Designing a minibinder against blasticidin-S deaminase

The target is blasticidin-S deaminase from Bacillus cereus, an enzyme that inactivates the antibiotic blasticidin S.

Target sequence: MKTFNISQQDLELVEVATEKITMLYEDNKHHVGAAIRTKTGEIISAVHIEAYIGRVTVCAEAIAIGSAVSNGQKDFDTIVAVRHPYSDEVDRSIRVVSPCGMCRELISDYAPDCFVLIEMNGKLVKTTIEELIPLKYTRN

The site is largely helical. It includes the target's acidic E12, E15 and E19, polar Q8, T18 and T22, and nonpolar L11 and M23, with H84, R92 and I94 in loops.

The binder has 65 residues and starts as: QILLSERSRRMFEEAGFDPARAVSDAELERALRERFGPAYARARNPAAFFEFYRALLDRYLALLQ

Predicted starting complex, target first:
């Protein structure tokens, strides 16, 4: 998997996503925070929306992308998501998580050269969305 | 893992926090209220939010060593 150096701006992006979910965390409603940095340096953040019917649940990354696009911001540089533990979990750490398959498709469609921050073996790793969706389905 | 941003470093610097003395909960809370304003008042989990920044402050103070 192709990887890239972690910048100070990447550390700030993780902190912004973490701040967002820490402020809004609520059991069974909001467990994941996400943040996008645009190529001009603007940061958009959001939290996931849990629904009773799981397929209605909306990923934090999708909401962040939707918010950015709805405000005319389309040139994404880097995206990250972090997960807050449930109130009954022993490990209280907030950890960087990989995007789900639906969010990989969405990120790839809107920002095919976007960087994605993930955790591998307890370490923050920077890669591209292309590395996370090999052989992407296309109609043509 | 707790990551230190430049915004958080600046907040701690401007508050005058240093490893020579203990930083009280009241001092940290004041710094958080100054930085976050109404967003701090709207936090659903203020204890968790405070604990996050307490740990981040510990990271900052270790770097001043």
């Amino acid at each position: 998997m192709k990887t890239f150096n972690i910048s100070q701006q990447d550390l700030e992006l993780v902190e912004v996503a973490t701040e967002k979910i820490t402020m809004l965390y609520e059991d069974n409603k909001h467990h994941v925070g996400a943040a996008i940095r645009t190529k001009t340096g603007e940061i958009i953040s959001a939290v996931h929306i849990e629904a009773y019917i799981g397929r209605v649940t909306v990923c934090a990354e999708a909401i962040a992308i939707g918010s950015a696009v709805s405000n005319g911001q389309k040139d994404f540089d880097t995206i990250v998501a972090v997960r807050h533990p449930y109130s009954d979990e022993v490990d209280r750490s907030i950890r960087v998580v990989s995007p789900c398959g639906m969010c990989r498709e969405l990120i790839s469609d809107y920002a095919p050269d976007c960087f994605v921050l993930i955790e591998m073996n307890g370490k923050l790793v920077k890669t591209t969305i292309e590395e996370l969706i090999p052989l992407k389905y296309t109609r043509n | 893992q707790i990551l230190l941003s430049e915004r958080s470093r600046r907040m701690f610097e401007e508050a005058g926090f240093d490893p020579a003395r203990a930083v009280s909960d009241a001092e940290l809370e004041r710094a958080l209220r100054e930085r976050f304003g109404p967003a701090y008042a709207r936090a659903r989990n203020p204890a968790a939010f405070f604990e996050f920044y307490r740990a981040l402050l510990d990271r900052y103070l270790a770097l001043l060593q």

The starting design has no reliably predicted position on the target. Each mutant is made from, and compared with, the best design so far, called the incumbent. All structures and outcomes here are computed rather than measured, and real binding may differ.

Problem. Binder residue A48 lies in helix 4, with no dependable contacts. What does A48N do to predicted affinity?

Solution. Nothing meaningful, and the incumbent stays. The amide can form hydrogen bonds, but the binder's placement remains uncertain.

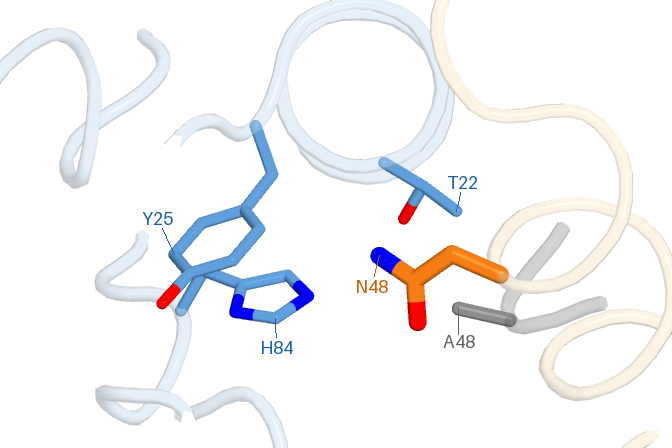
A48N is shown with the old side chain in gray, the new one in orange, and target residues T22, Y25 and H84 in blue. Only one of the repeated predictions is pictured each time, with dashes for its possible hydrogen bonds; the text counts only contacts that most of the models share.

Problem. A48L puts a larger nonpolar side chain at the same position. Is it expected to increase affinity?

Solution. No; little change is expected, and the incumbent stays. Added hydrophobic bulk does not settle the binder on the target either.

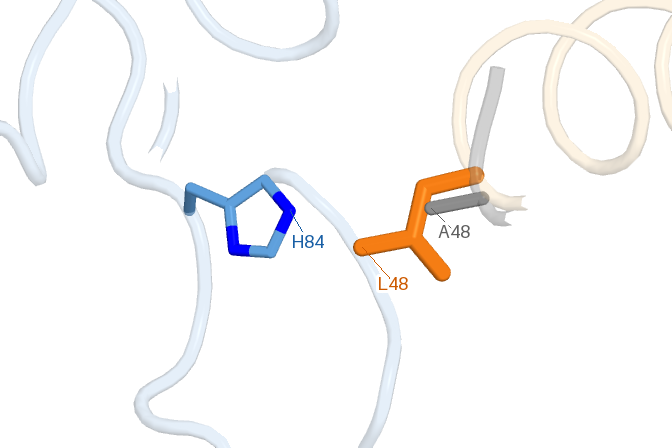
A48L is shown with target residue H84.

Problem. Binder E6, in helix 1, has no established partner, and E6R reverses its charge. Is this mutant expected to keep, gain or lose binding?

Solution. Predicted binding stays about level, so the replacement is dropped. There is still no trustworthy arrangement from which to read contacts.

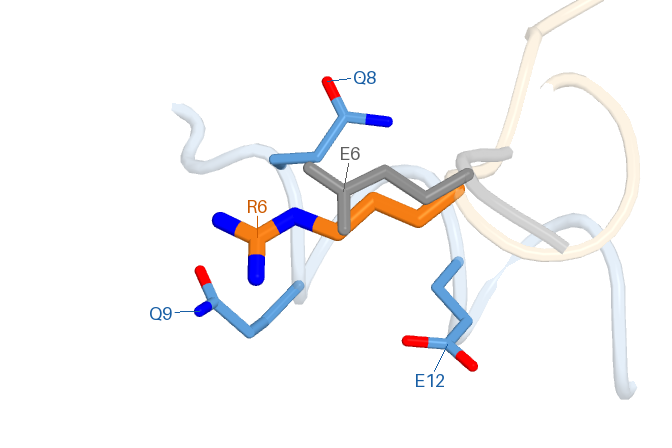
E6R is shown with target residues Q8, Q9 and E12.

Problem. Binder L56, in helix 4, likewise has no dependable contacts. Is L56R positive, negative or null for predicted affinity?

Solution. Positive, most likely, and this mutant becomes the incumbent. R56 forms a salt bridge with target E15, suggesting that a positive charge helps locate the binder on this acidic surface.

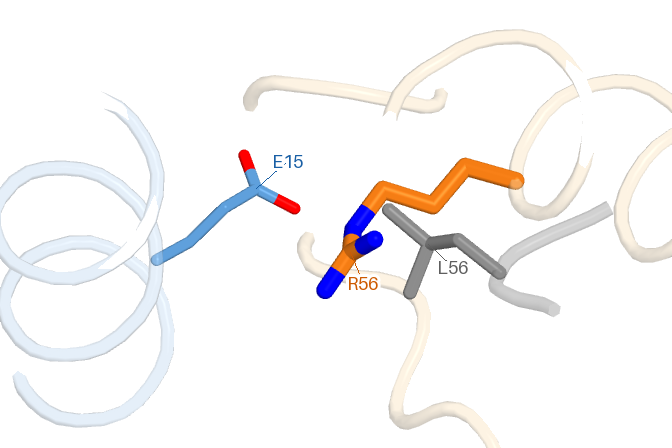
L56R is shown with target residue E15.

Problem. In binder helix 4, A48 grazes target T22, while F52 rests against target E15, T18 and E19. Briefly: A48N+F52H and predicted binding?

Solution. The pair improves it greatly and is carried forward. N48 hydrogen-bonds to the target's T22 backbone and to H84, and H52 lies against target T22 and I94. Elsewhere, binder S5 meets target L11, and the backbones of binder S5 and E6 hydrogen-bond to target E15 and Q8, respectively. Binder R7 leaves target V16, binder R44 leaves target E26, and binder N45 loses its hydrogen bond to the target's T22 backbone.

The new side chains probably suit this partly polar patch and reseat the binder. Neither earns sole credit, since A48N was tried alone only before R56 was present.

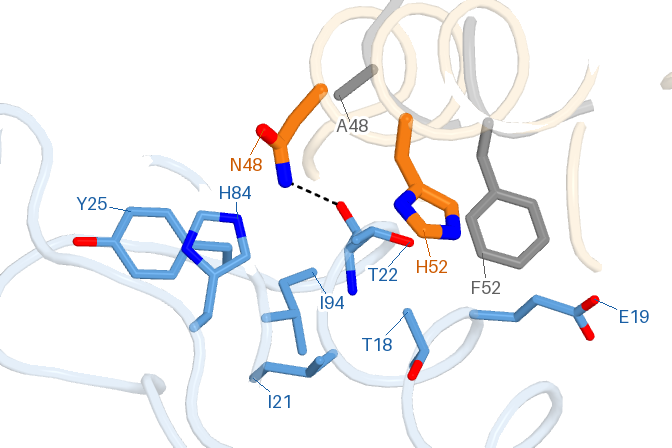
A48N+F52H is shown with target residues T18, E19, I21, T22, Y25, H84 and I94.

Problem. Binder R56 now lies against target E15 and forms salt bridges with E15 and E19. What does R56L do to predicted affinity?

Solution. It lowers it sharply, and R56 stays. The binder loses its reliable placement, probably because leucine cannot pair with the glutamates.

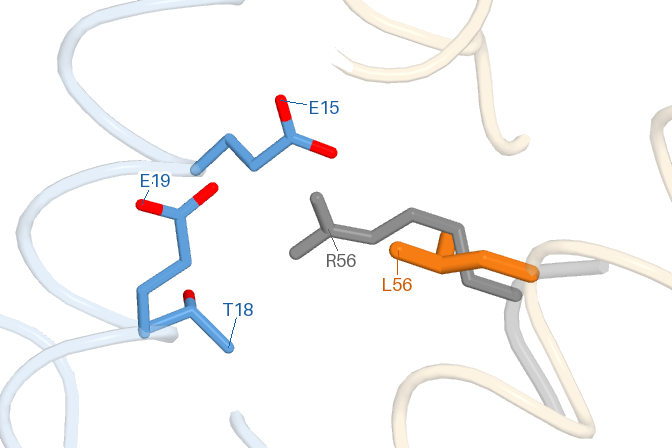
R56L is shown with target residues E15, T18 and E19.

Problem. Binder H52 sits against target T22 and I94. Is H52Y expected to increase affinity?

Solution. No; a large decrease is expected, and H52 stays. No dependable complex emerges. Tyrosine's larger ring may fit poorly where histidine sits, as may the original phenylalanine's.

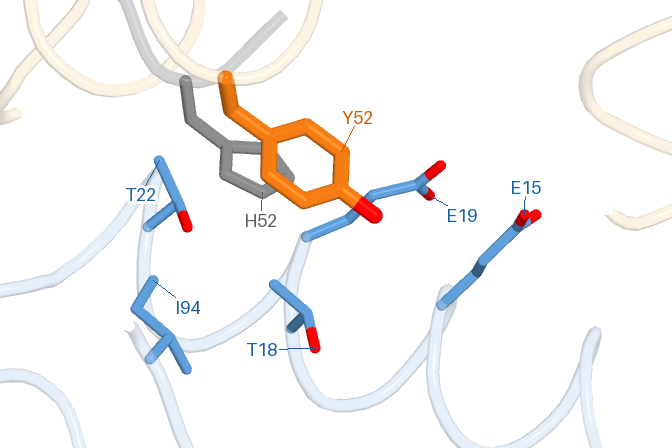
H52Y is shown with target residues E15, T18, E19, T22 and I94.

Problem. Binder E6 rests on target Q8 and makes a backbone hydrogen bond to it. Is the E6S mutant expected to keep, gain or lose binding?

Solution. It is expected to lose a great deal, and E6 stays. The binder's position becomes uncertain. Serine could make the same backbone bond, so glutamate's reach or charge probably matters.

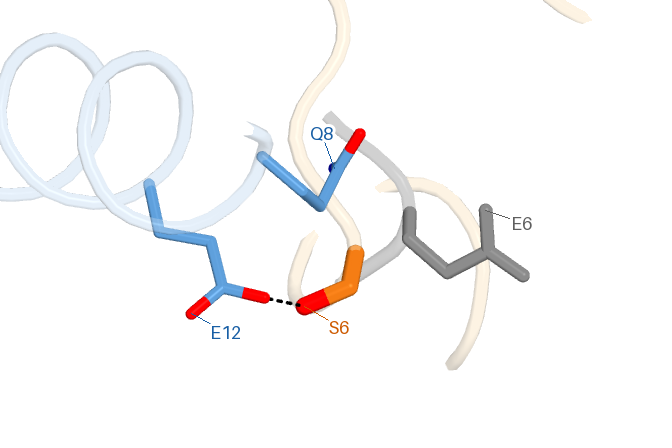
E6S is shown with target residues Q8 and E12.

Problem. Binder R9, in helix 1, only brushes target Q8. Is R9M positive, negative or null for predicted affinity?

Solution. Strongly negative, most likely, and R9 stays. The mutant has no reliable placement, a result that so slight a contact does not explain.

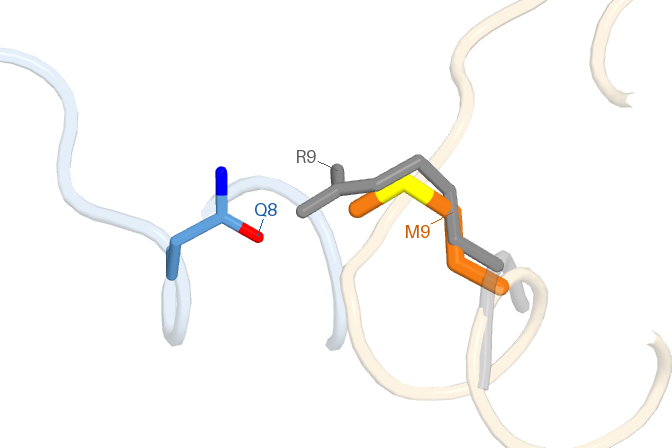
R9M is shown with target residue Q8.

Problem. E6Y puts an aromatic ring where the binder's glutamate meets target Q8. Briefly: E6Y and predicted binding?

Solution. It impairs it severely, and the incumbent stays. The complex is again uncertain. Both a small and a large neutral replacement fare badly, which hints that glutamate's charge or particular shape matters once the binder is seated.

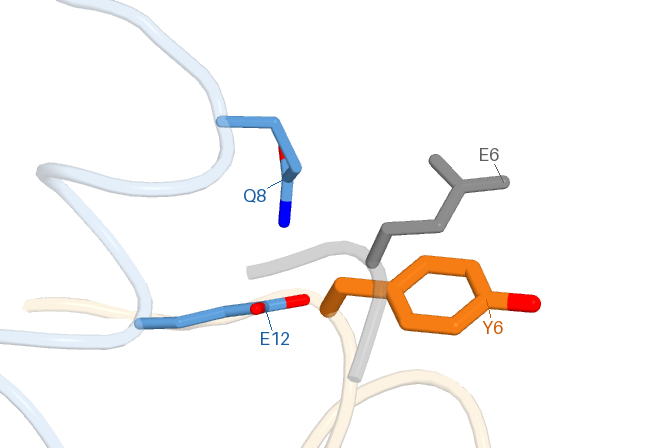
E6Y is shown with target residues Q8 and E12.

Problem. Binder A39, in helix 3, grazes target M23, and binder H52 contacts target T22 and I94. What does A39F+H52L do to predicted affinity?

Solution. It lowers it greatly, and neither replacement is kept. F39 presses against target M23, and L52 against target T18, E19 and T22. Binder R44 regains target E26, and binder N45 hydrogen-bonds to the target's M23 backbone. However, binder N48 loses its hydrogen bonds to target T22 and H84, and binder R56 its salt bridge with target E15. The new contacts apparently cannot repay those losses, though neither replacement can be blamed alone.

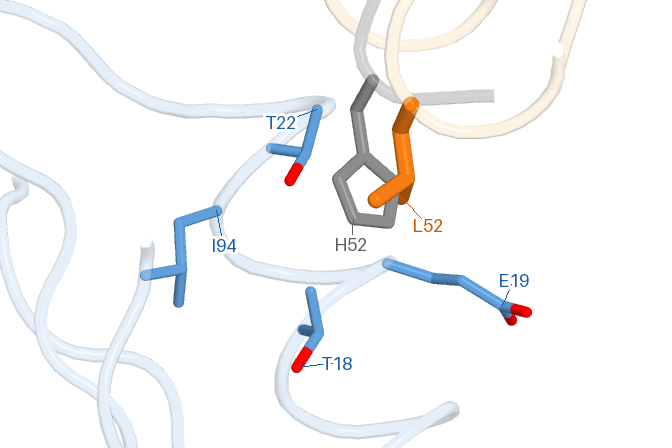
H52L is shown with target residues T18, E19, T22 and I94.

Problem. Binder N48 hydrogen-bonds to the target's T22 backbone and to H84. Is N48E expected to increase affinity?

Solution. No; a large decrease is expected, and N48 stays. E48 touches both target residues but hydrogen-bonds only to H84. Binder N45 takes over the bond to the T22 backbone, and binder R35 forms a salt bridge with target E19. Binder S5 shifts its packing from target L11 to E15, and binder E6 loses target Q8. Unlike asparagine, glutamate cannot donate a hydrogen bond to a backbone carbonyl, which may drive this rearrangement.

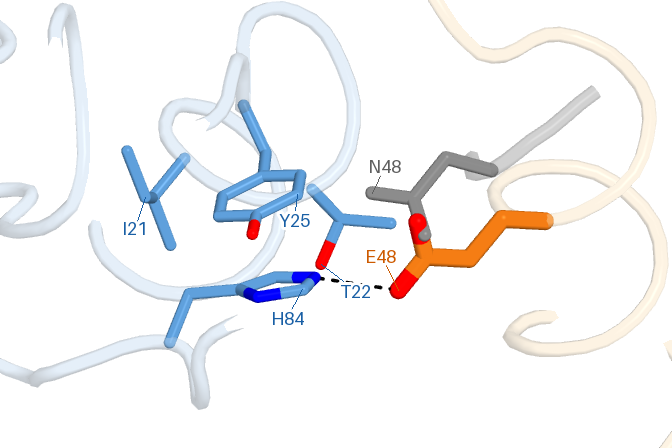
N48E is shown with target residues I21, T22, Y25 and H84.

Problem. Binder Y53, in helix 4, lies against target E19 and hydrogen-bonds to it. Is the Y53Q mutant expected to keep, gain or lose binding?

Solution. It is expected to gain binding, and it becomes the incumbent. Q53 scarcely reaches E19, so the contacts do not explain the gain. A smaller side chain may relieve crowding.

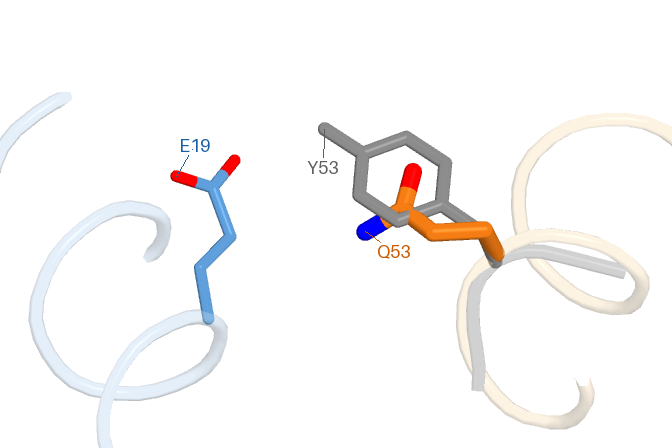
Y53Q is shown with target residue E19.

Problem. Binder S8, in helix 1, hydrogen-bonds to target E15. Is S8A positive, negative or null for predicted affinity?

Solution. Null, most likely, and S8 stays. Alanine only brushes E15, and binder L3 loses contact with target V14. These interactions may contribute little, or alanine's preference for helices may offset their loss.

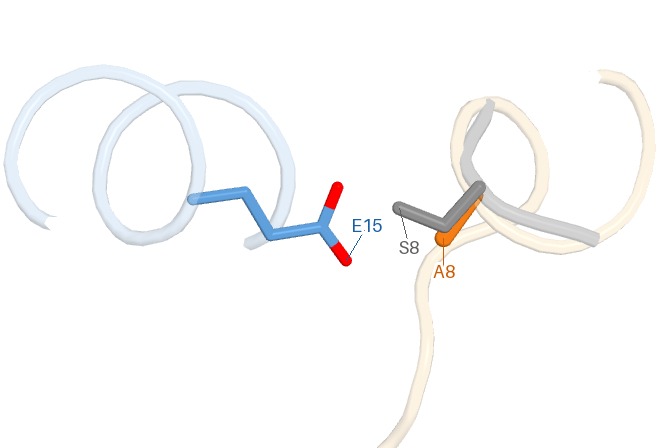
S8A is shown with target residue E15.

Problem. Binder A55, in helix 4, has no consistent contact with the target. Briefly: A55R and predicted binding?

Solution. It improves it slightly and is kept. R55 just reaches target R92, while binder R7 gains a salt bridge with target E12 and binder L3 leaves target V14. A glancing contact between like charges is unlikely to help, so the benefit may be indirect.

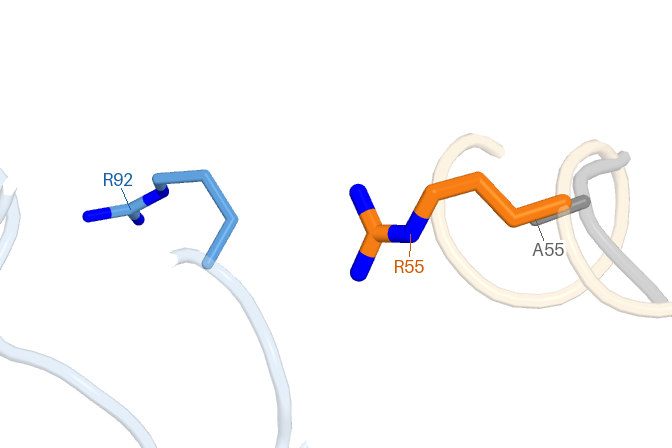
A55R is shown with target residue R92.

The best design overall is A48N+F52H+Y53Q+A55R+L56R. It is predicted to bind far better than the start, with a confidently modelled interface.

Final sequence: QILLSERSRRMFEEAGFDPARAVSDAELERALRERFGPAYARARNPANFFEHQRRRLDRYLALLQ

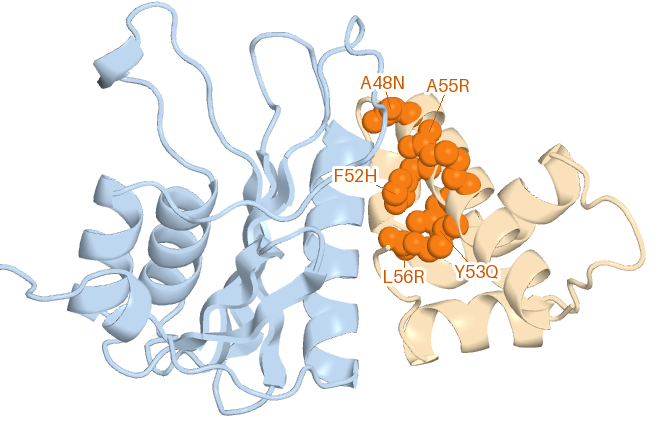
The final complex is shown with the target in pale blue, the binder in pale orange, and side chains that differ from the start as orange spheres.

The predictions favor positive side chains facing the target's glutamates. In the final design, binder R7 forms salt bridges with target E12, E15 and E19, and binder R56 lies against E15. Near target T22, they favor compact polar side chains: binder N48 hydrogen-bonds to the T22 backbone and target H84, while binder H52 rests on target T18 and T22.

Binder F36, A39, A43 and F49 gather around target M23, whose backbone pairs with those of binder R44 and N45, and binder L3 and S5 cover target L11. None of these positions was tested alone.

The predictions also favor keeping binder E6 and R9, using glutamine over tyrosine at 53 and, slightly, arginine over alanine at 55. They argue against serine or tyrosine at 6, methionine at 9, glutamate at 48, tyrosine at 52, leucine at 56, and the A39F+H52L pair, which gains nonpolar packing but loses polar anchors.